The target is the type I-C CRISPR-associated protein Cas8c/Csd1 from Prevotellaceae, or possibly one domain of it: MNKKIKIMLDESNTNQGYLCGRLFAVLDRIQELAKEKSSIHERYMNAASATPASVFPTILNLSSHHMEKLEGKKNIYEKIKQEIIDKIPAAGFPAHLDLLDQGRFFIGYYHQRQDFFTKKEKENKK

The starting binder is a nanobody: QVQLQESGGGLVMTGGSLRLSCAVSGRTFLVPAMAWFRQAPGKEREFVSGMNLLDGSTYSADSVKDRFTISRDKTKNTVYLQMNSLKPEDTAVYYCAAGETVRGGKNTRPEEYQYWGQGTQVTVSS

Predicted starting complex, target first:
Amino acid sequence: MNKKIKIMLDESNTNQGYLCGRLFAVLDRIQELAKEKSSIHERYMNAASATPASVFPTILNLSSHHMEKLEGKKNIYEKIKQEIIDKIPAAGFPAHLDLLDQGRFFIGYYHQRQDFFTKKEKENKK
Amino acid sequence: QVQLQESGGGLVMTGGSLRLSCAVSGRTFLVPAMAWFRQAPGKEREFVSGMNLLDGSTYSADSVKDRFTISRDKTKNTVYLQMNSLKPEDTAVYYCAAGETVRGGKNTRPEEYQYWGQGTQVTVSS
């Protein structure tokens, strides 16, 4: 018997849309773990997927405040965030994503989010 | 991640003017807080002027607020300190600093800045 579905996070992917999607998932997860009332994904997801340069500096700043509340999980999420940031050009985020790269944003977002929760399951379900 | 290099210091007569420059390089999207500090011999480092890069707001210490102006050139990733009406008590080493977090008000404490330049000497003579 083979497994037709497996975890699909592509950690080597350097597509700008995909990377922005992954980063957004990390920042949104940090807010969830900090137990904040507001929701980054509700407020910023549409803009982040279309015009990432316009919102990522703001949500990075929000996330740094949320990160201070994480206590024992801070180092894990800091490392994941830094690994993604290291693949983003020093010039920064794209001003715009075309429709194809907006699609890749959402793929990157859900791949990264799935990775958080697949590892969180108590057992490896077959 | 971020490197800072100050320039523009020197010797100036009382009443004169200088403009300090801070060249910011690396992943500058990580640092929304910028500031100038100064340190005279035998004294603690003190806040001079700061800027929130997310909204462009600026603030200065009361002792300099009518004479010193912080500004930036987005196209050159450079932050400036325009110093007018200089006095002998302005003599100090001036430091550029960059911080990863803008707190709701003003970032006036050195502990809020993770990146520092080497400093540039300003000497105001009678």

The site has two parts. One is a helical face running from target P57 to E68, which includes the polar N61, S64 and H65. The other is a largely hydrophobic patch, where a helix bearing I85 and D86 gives way to a loop from I88 to F93. Numbering is sequential along each chain and follows no antibody scheme. All structures and effects on binding here are computed predictions, not measurements.

At the start, the binder's CDR1 covers the patch with R27, F29 and L30, while L54 of CDR2 rests on target P57 and N61. In CDR3, T101, V102 and R103 follow the helical face, and framework Q1 hydrogen-bonds to target Q82.

P32R in CDR1, with G105D in CDR3, is expected to improve binding. The proline only grazes target N61, whereas the long arginine lies against both P57 and N61. Position 105 makes no lasting contact either way. Binder F29 also gains target A90, while R27 lets go of D86 and L30 eases away from I85. The arginine's reach is a plausible cause, though the substitutions are not separated. This mutant becomes the current lead.

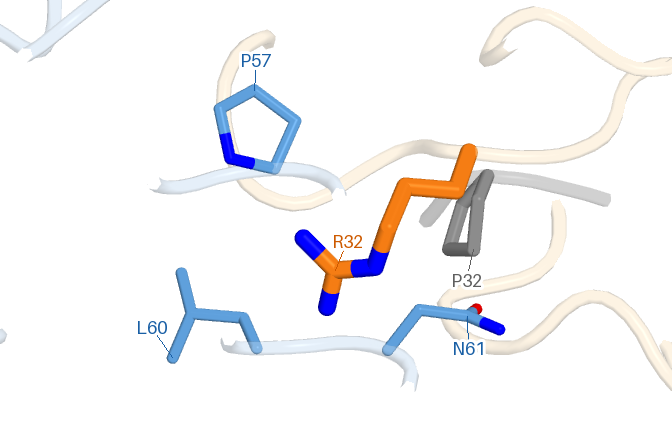
P32R beside target P57, L60 and N61, with the old side chain gray, the new one orange and target residues blue. These views use one predicted model apiece and draw its polar contacts as dashes; the text follows the consensus of the predictions, so the two can differ.

The mutant with R27W and T28H, both in CDR1, is thought to be far less able to bind. R27 hydrogen-bonds to the backbone of target I85 and I88, and T28 just brushes A90. The mutant has no reliable placement on the target. Arginine suits the exposed carbonyls at a helix end, and tryptophan probably cannot reproduce those bonds, but the histidine may share the blame.

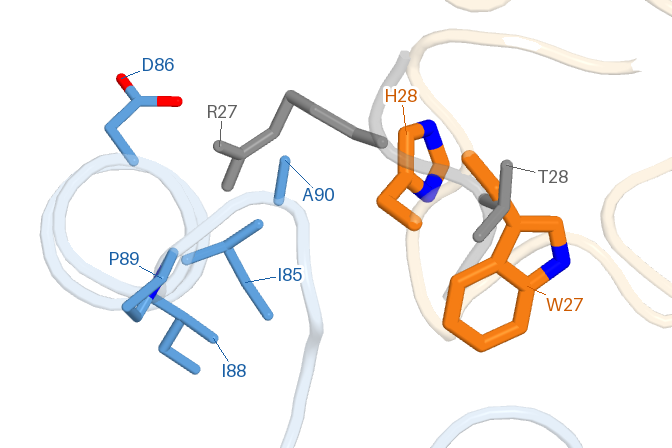
R27W and T28H, overlaid on the earlier design's pose, with target I85, D86, I88, P89 and A90.

Scoring F29L in CDR1 together with T101I, V102L and R103Y in CDR3 suggests much poorer binding. In the current lead, F29 nestles among target I85, I88, A90, G92 and F93. T101 hydrogen-bonds to target S64, the V102 backbone bonds to N61 and H65, and R103 forms a salt bridge with E68. Both halves of the interface change at once and no dependable complex emerges, so no single substitution can be blamed.

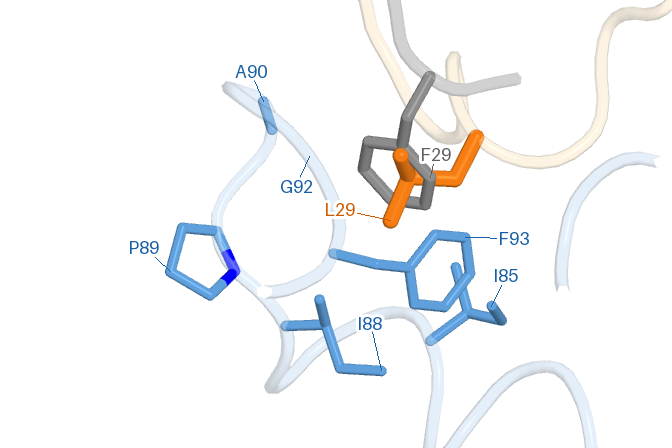
F29L among target I85, I88, P89, A90, G92 and F93.

Carrying G26D in CDR1, the binder is predicted to be severely impaired relative to the current lead. The glycine hardly meets target A90, so its contacts do not explain why the mutant finds no settled position. Glycine may allow a backbone shape that positions R27 and F29, or the added charge may be unwelcome near target D86.

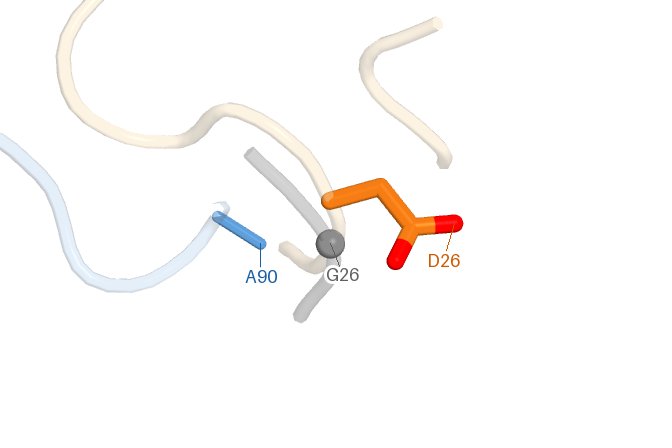
G26D next to target A90.

T28I in CDR1 leaves the nanobody a stronger predicted binder. Threonine and isoleucine both only skim target A90, so the contacts offer no clear reason. Isoleucine keeps the branched shape while trading a hydroxyl for hydrocarbon, which may suit the edge of a hydrophobic patch. The current lead now carries T28I along with P32R and G105D.

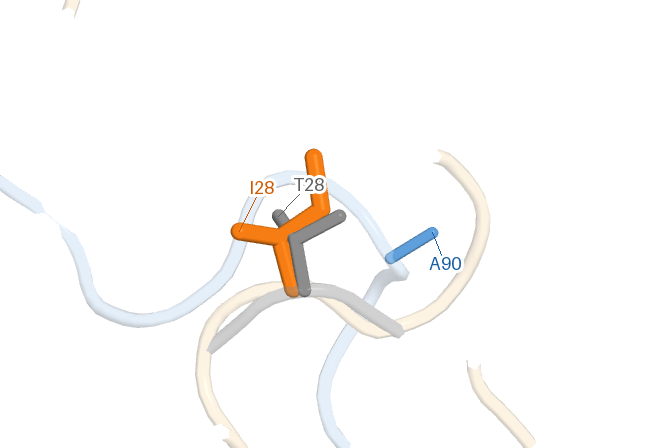
T28I next to target A90.

R32Q is expected to weaken binding sharply. In the current lead, this CDR1 arginine stretches across target P57, L60 and N61, whereas with glutamine the binder cannot be placed with confidence. The shorter, neutral side chain may cover that surface poorly. Lost contact is unlikely to be the whole story, since the starting design docks with proline here.

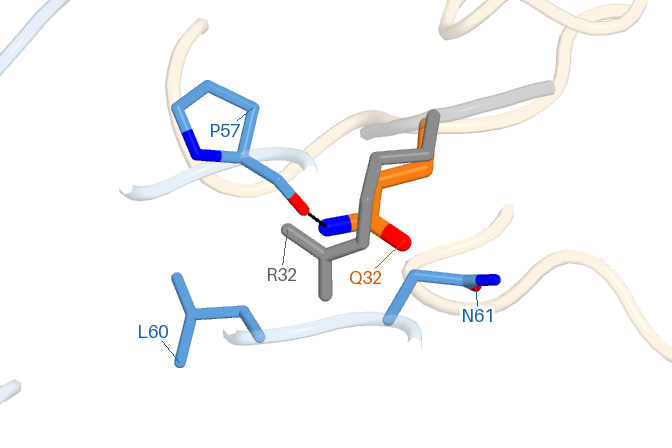
R32Q with target P57, L60 and N61.

The F29Y mutant is thought to be much less able to bind the target. Phenylalanine sits in the pocket formed by target I85, I88, A90, G92 and F93, and adding just a hydroxyl leaves no trustworthy binding arrangement. The likely reading is a snug, nonpolar pocket, where the hydroxyl lacks either room or a partner to replace the water it sheds.

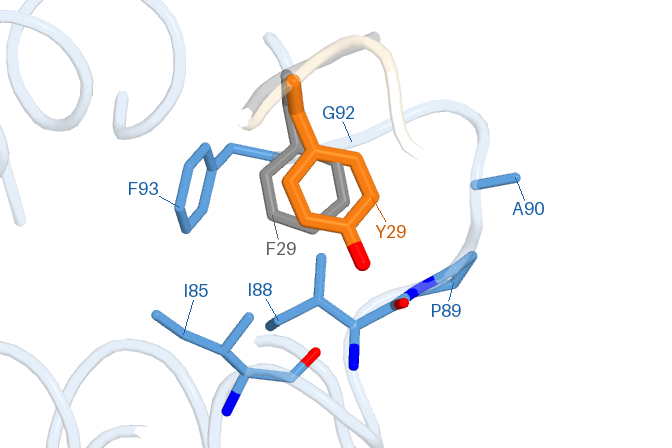
F29Y, overlaid on the earlier design's pose, with target I85, I88, P89, A90, G92 and F93.

Scoring I28N, L30S and R32Y in CDR1, with R103K in CDR3, suggests far poorer binding. I28 and L30, in faint contact with target A90 and I85 respectively, both turn polar. The binder also gives up the arginine lying on target P57, L60 and N61, and the one pairing with E68, though lysine keeps that charge. The modelled complex is too uncertain to show new contacts, and the causes remain entangled.

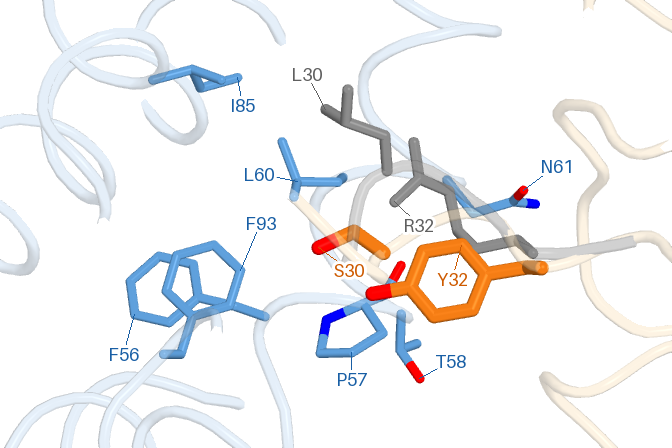
R32Y and L30S, overlaid on the earlier design's pose, with target F56, P57, T58, L60, N61, I85 and F93.

With T101K in CDR3, the binder's modelled binding falls well below that of the current lead. Threonine both touches target S64 and hydrogen-bonds to it. Lysine still touches S64 and gains a salt bridge with target E68, but loses the hydrogen bond. A new charge pair is no guarantee of improvement: this one is probably exposed to water, and binder R103 already serves E68.

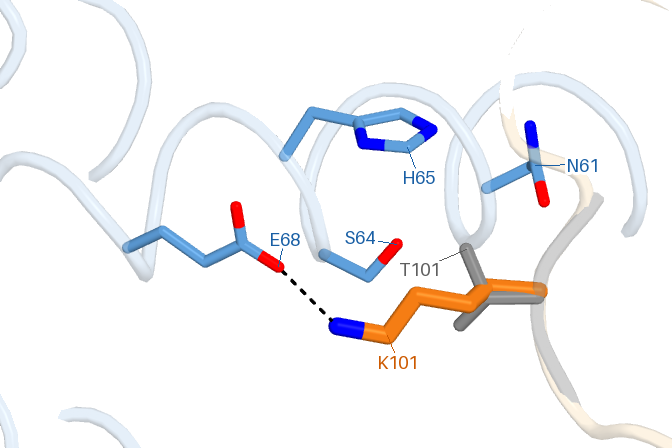
T101K with target N61, S64, H65 and E68.

T101I is predicted to make the nanobody a weaker binder, though less drastically than lysine does. Isoleucine stays against target S64 but has no hydroxyl to bond with it, and binder R27 loses contact with target A90. Both replacements of T101 forfeit the same hydrogen bond, which suggests that it matters. Isoleucine may cost less because its shape resembles threonine's.

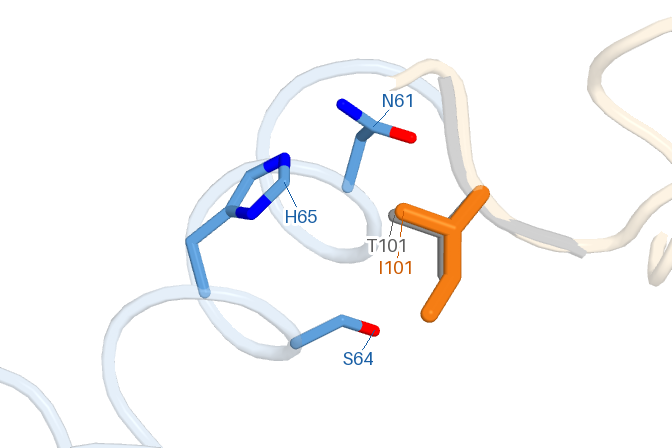
T101I with target N61, S64 and H65.

R32T in CDR1, combined with E100Q, V102S and R103D in CDR3, is expected to weaken binding greatly. Binder E100 only grazes target N61, and V102 bonds through its backbone, as serine could in principle. However, threonine is too short to span P57, L60 and N61 as arginine does, and aspartate puts a negative charge where R103 pairs with target E68. Either could explain the lack of a credible complex.

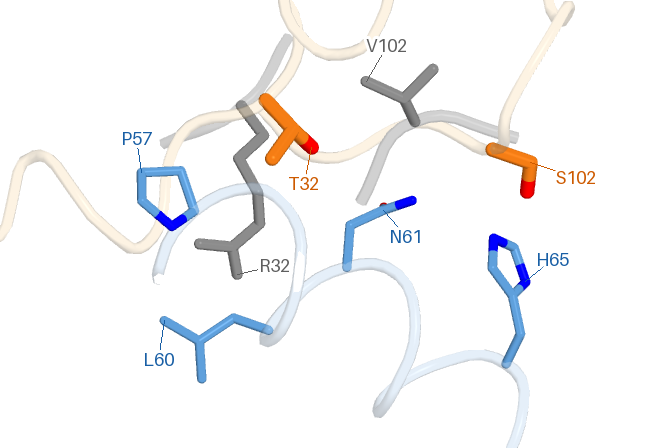
R32T and V102S with target P57, L60, N61 and H65.

The mutant with R32Y alone is thought to be far less able to bind. Arginine's contacts with target P57, L60 and N61 give way to no well-defined docking. This substitution could therefore account for the earlier result with I28N, L30S and R103K alongside it. Bulk is evidently not enough, and arginine's mix of length, flexibility and charge may be what fits.

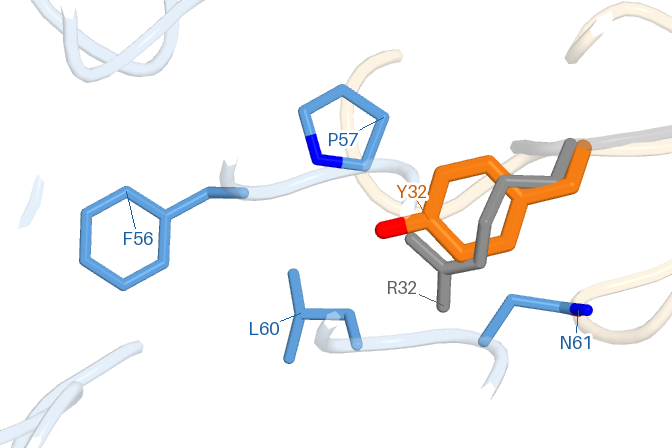
R32Y with target F56, P57, L60 and N61.

Scoring F29R in CDR1 with L54G in CDR2 suggests much poorer binding, and the binder's position becomes uncertain. The first substitution sends a charge toward the hydrophobic pocket around target I88 and F93. The second removes the side chain resting on target P57 and N61. Both are plausibly costly, but their shares cannot be told apart.

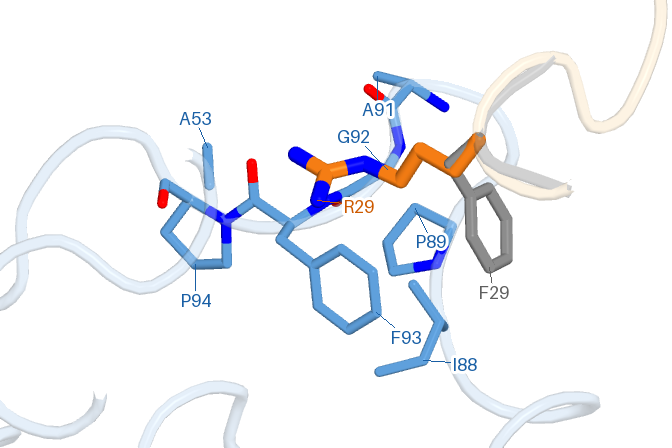
F29R, overlaid on the earlier design's pose, with target A53, I88, P89, A91, G92, F93 and P94.

Carrying G26S and R27P in CDR1, the binder is predicted to be heavily impaired. G26 lies at the fringe of target A90, while R27 rests on A90 and hydrogen-bonds to the I85 backbone. No convincing complex forms. Proline cannot donate that bond, and both substitutions restrict the loop's backbone, so lost bonding and altered shape are both candidates.

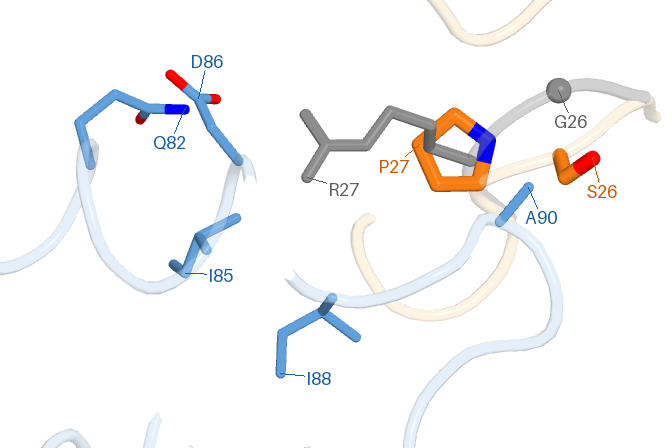
R27P and G26S, overlaid on the earlier design's pose, with target Q82, I85, D86, I88 and A90.

V31I in CDR1, with V102A, R103Y and E112L in CDR3, leaves the nanobody a stronger binder in the prediction. Positions 31 and 112 have no persistent target contact before or after. Alanine keeps valine's backbone hydrogen bonds to target N61 and H65. Tyrosine, like arginine, lies against H65, but replaces the E68 salt bridge with a hydrogen bond and close packing. That fit may help, though the credit belongs to the group. R103Y also appears in the poorly scoring mutant with F29L, so a combination need not condemn each member. All four substitutions are kept.

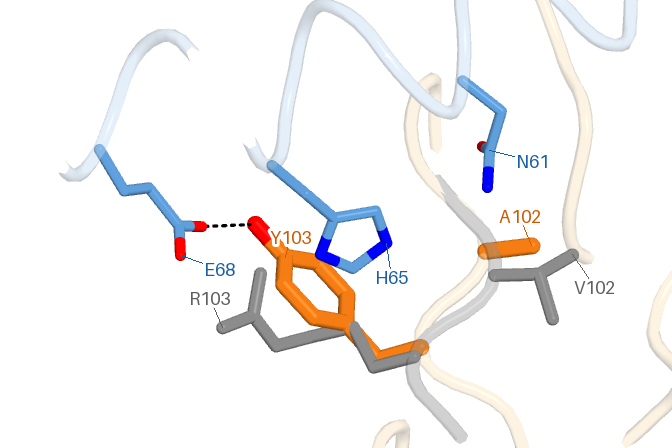
R103Y and V102A with target N61, H65 and E68.

This mutant is the best design overall, with a confidently modelled interface and far better predicted binding than the start. It carries T28I, V31I, P32R, V102A, R103Y, G105D and E112L: QVQLQESGGGLVMTGGSLRLSCAVSGRIFLIRAMAWFRQAPGKEREFVSGMNLLDGSTYSADSVKDRFTISRDKTKNTVYLQMNSLKPEDTAVYYCAAGETAYGDKNTRPELYQYWGQGTQVTVSS

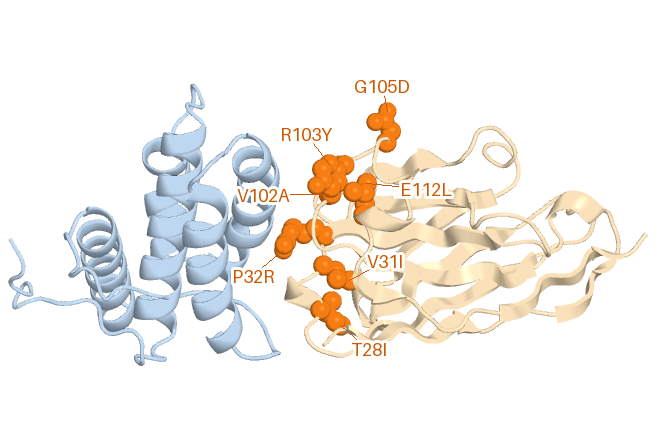
The whole final complex, with the target pale blue, the binder pale orange and side chains that differ from the start as orange spheres.

On the hydrophobic patch, the predictions favor phenylalanine at binder position 29, in the pocket around target I88 and F93, and arginine at 27, bonding to the I85 and I88 backbone. Beside them, they prefer glycine at 26 and isoleucine at 28, for reasons the contacts leave open.

On the helical face, they favor arginine at binder position 32 across target P57, L60 and N61, and threonine's hydroxyl at 101 for S64. The best design also keeps leucine at 54 against P57, T58 and N61. Position 102 works through its backbone and accepts alanine or valine, while 103 can meet H65 and E68 with tyrosine or arginine.

The clearest things to avoid, according to the predictions, are aspartate at binder position 26, an added hydroxyl at 29, glutamine or tyrosine at 32, and giving up the hydroxyl at 101, even in exchange for a salt bridge.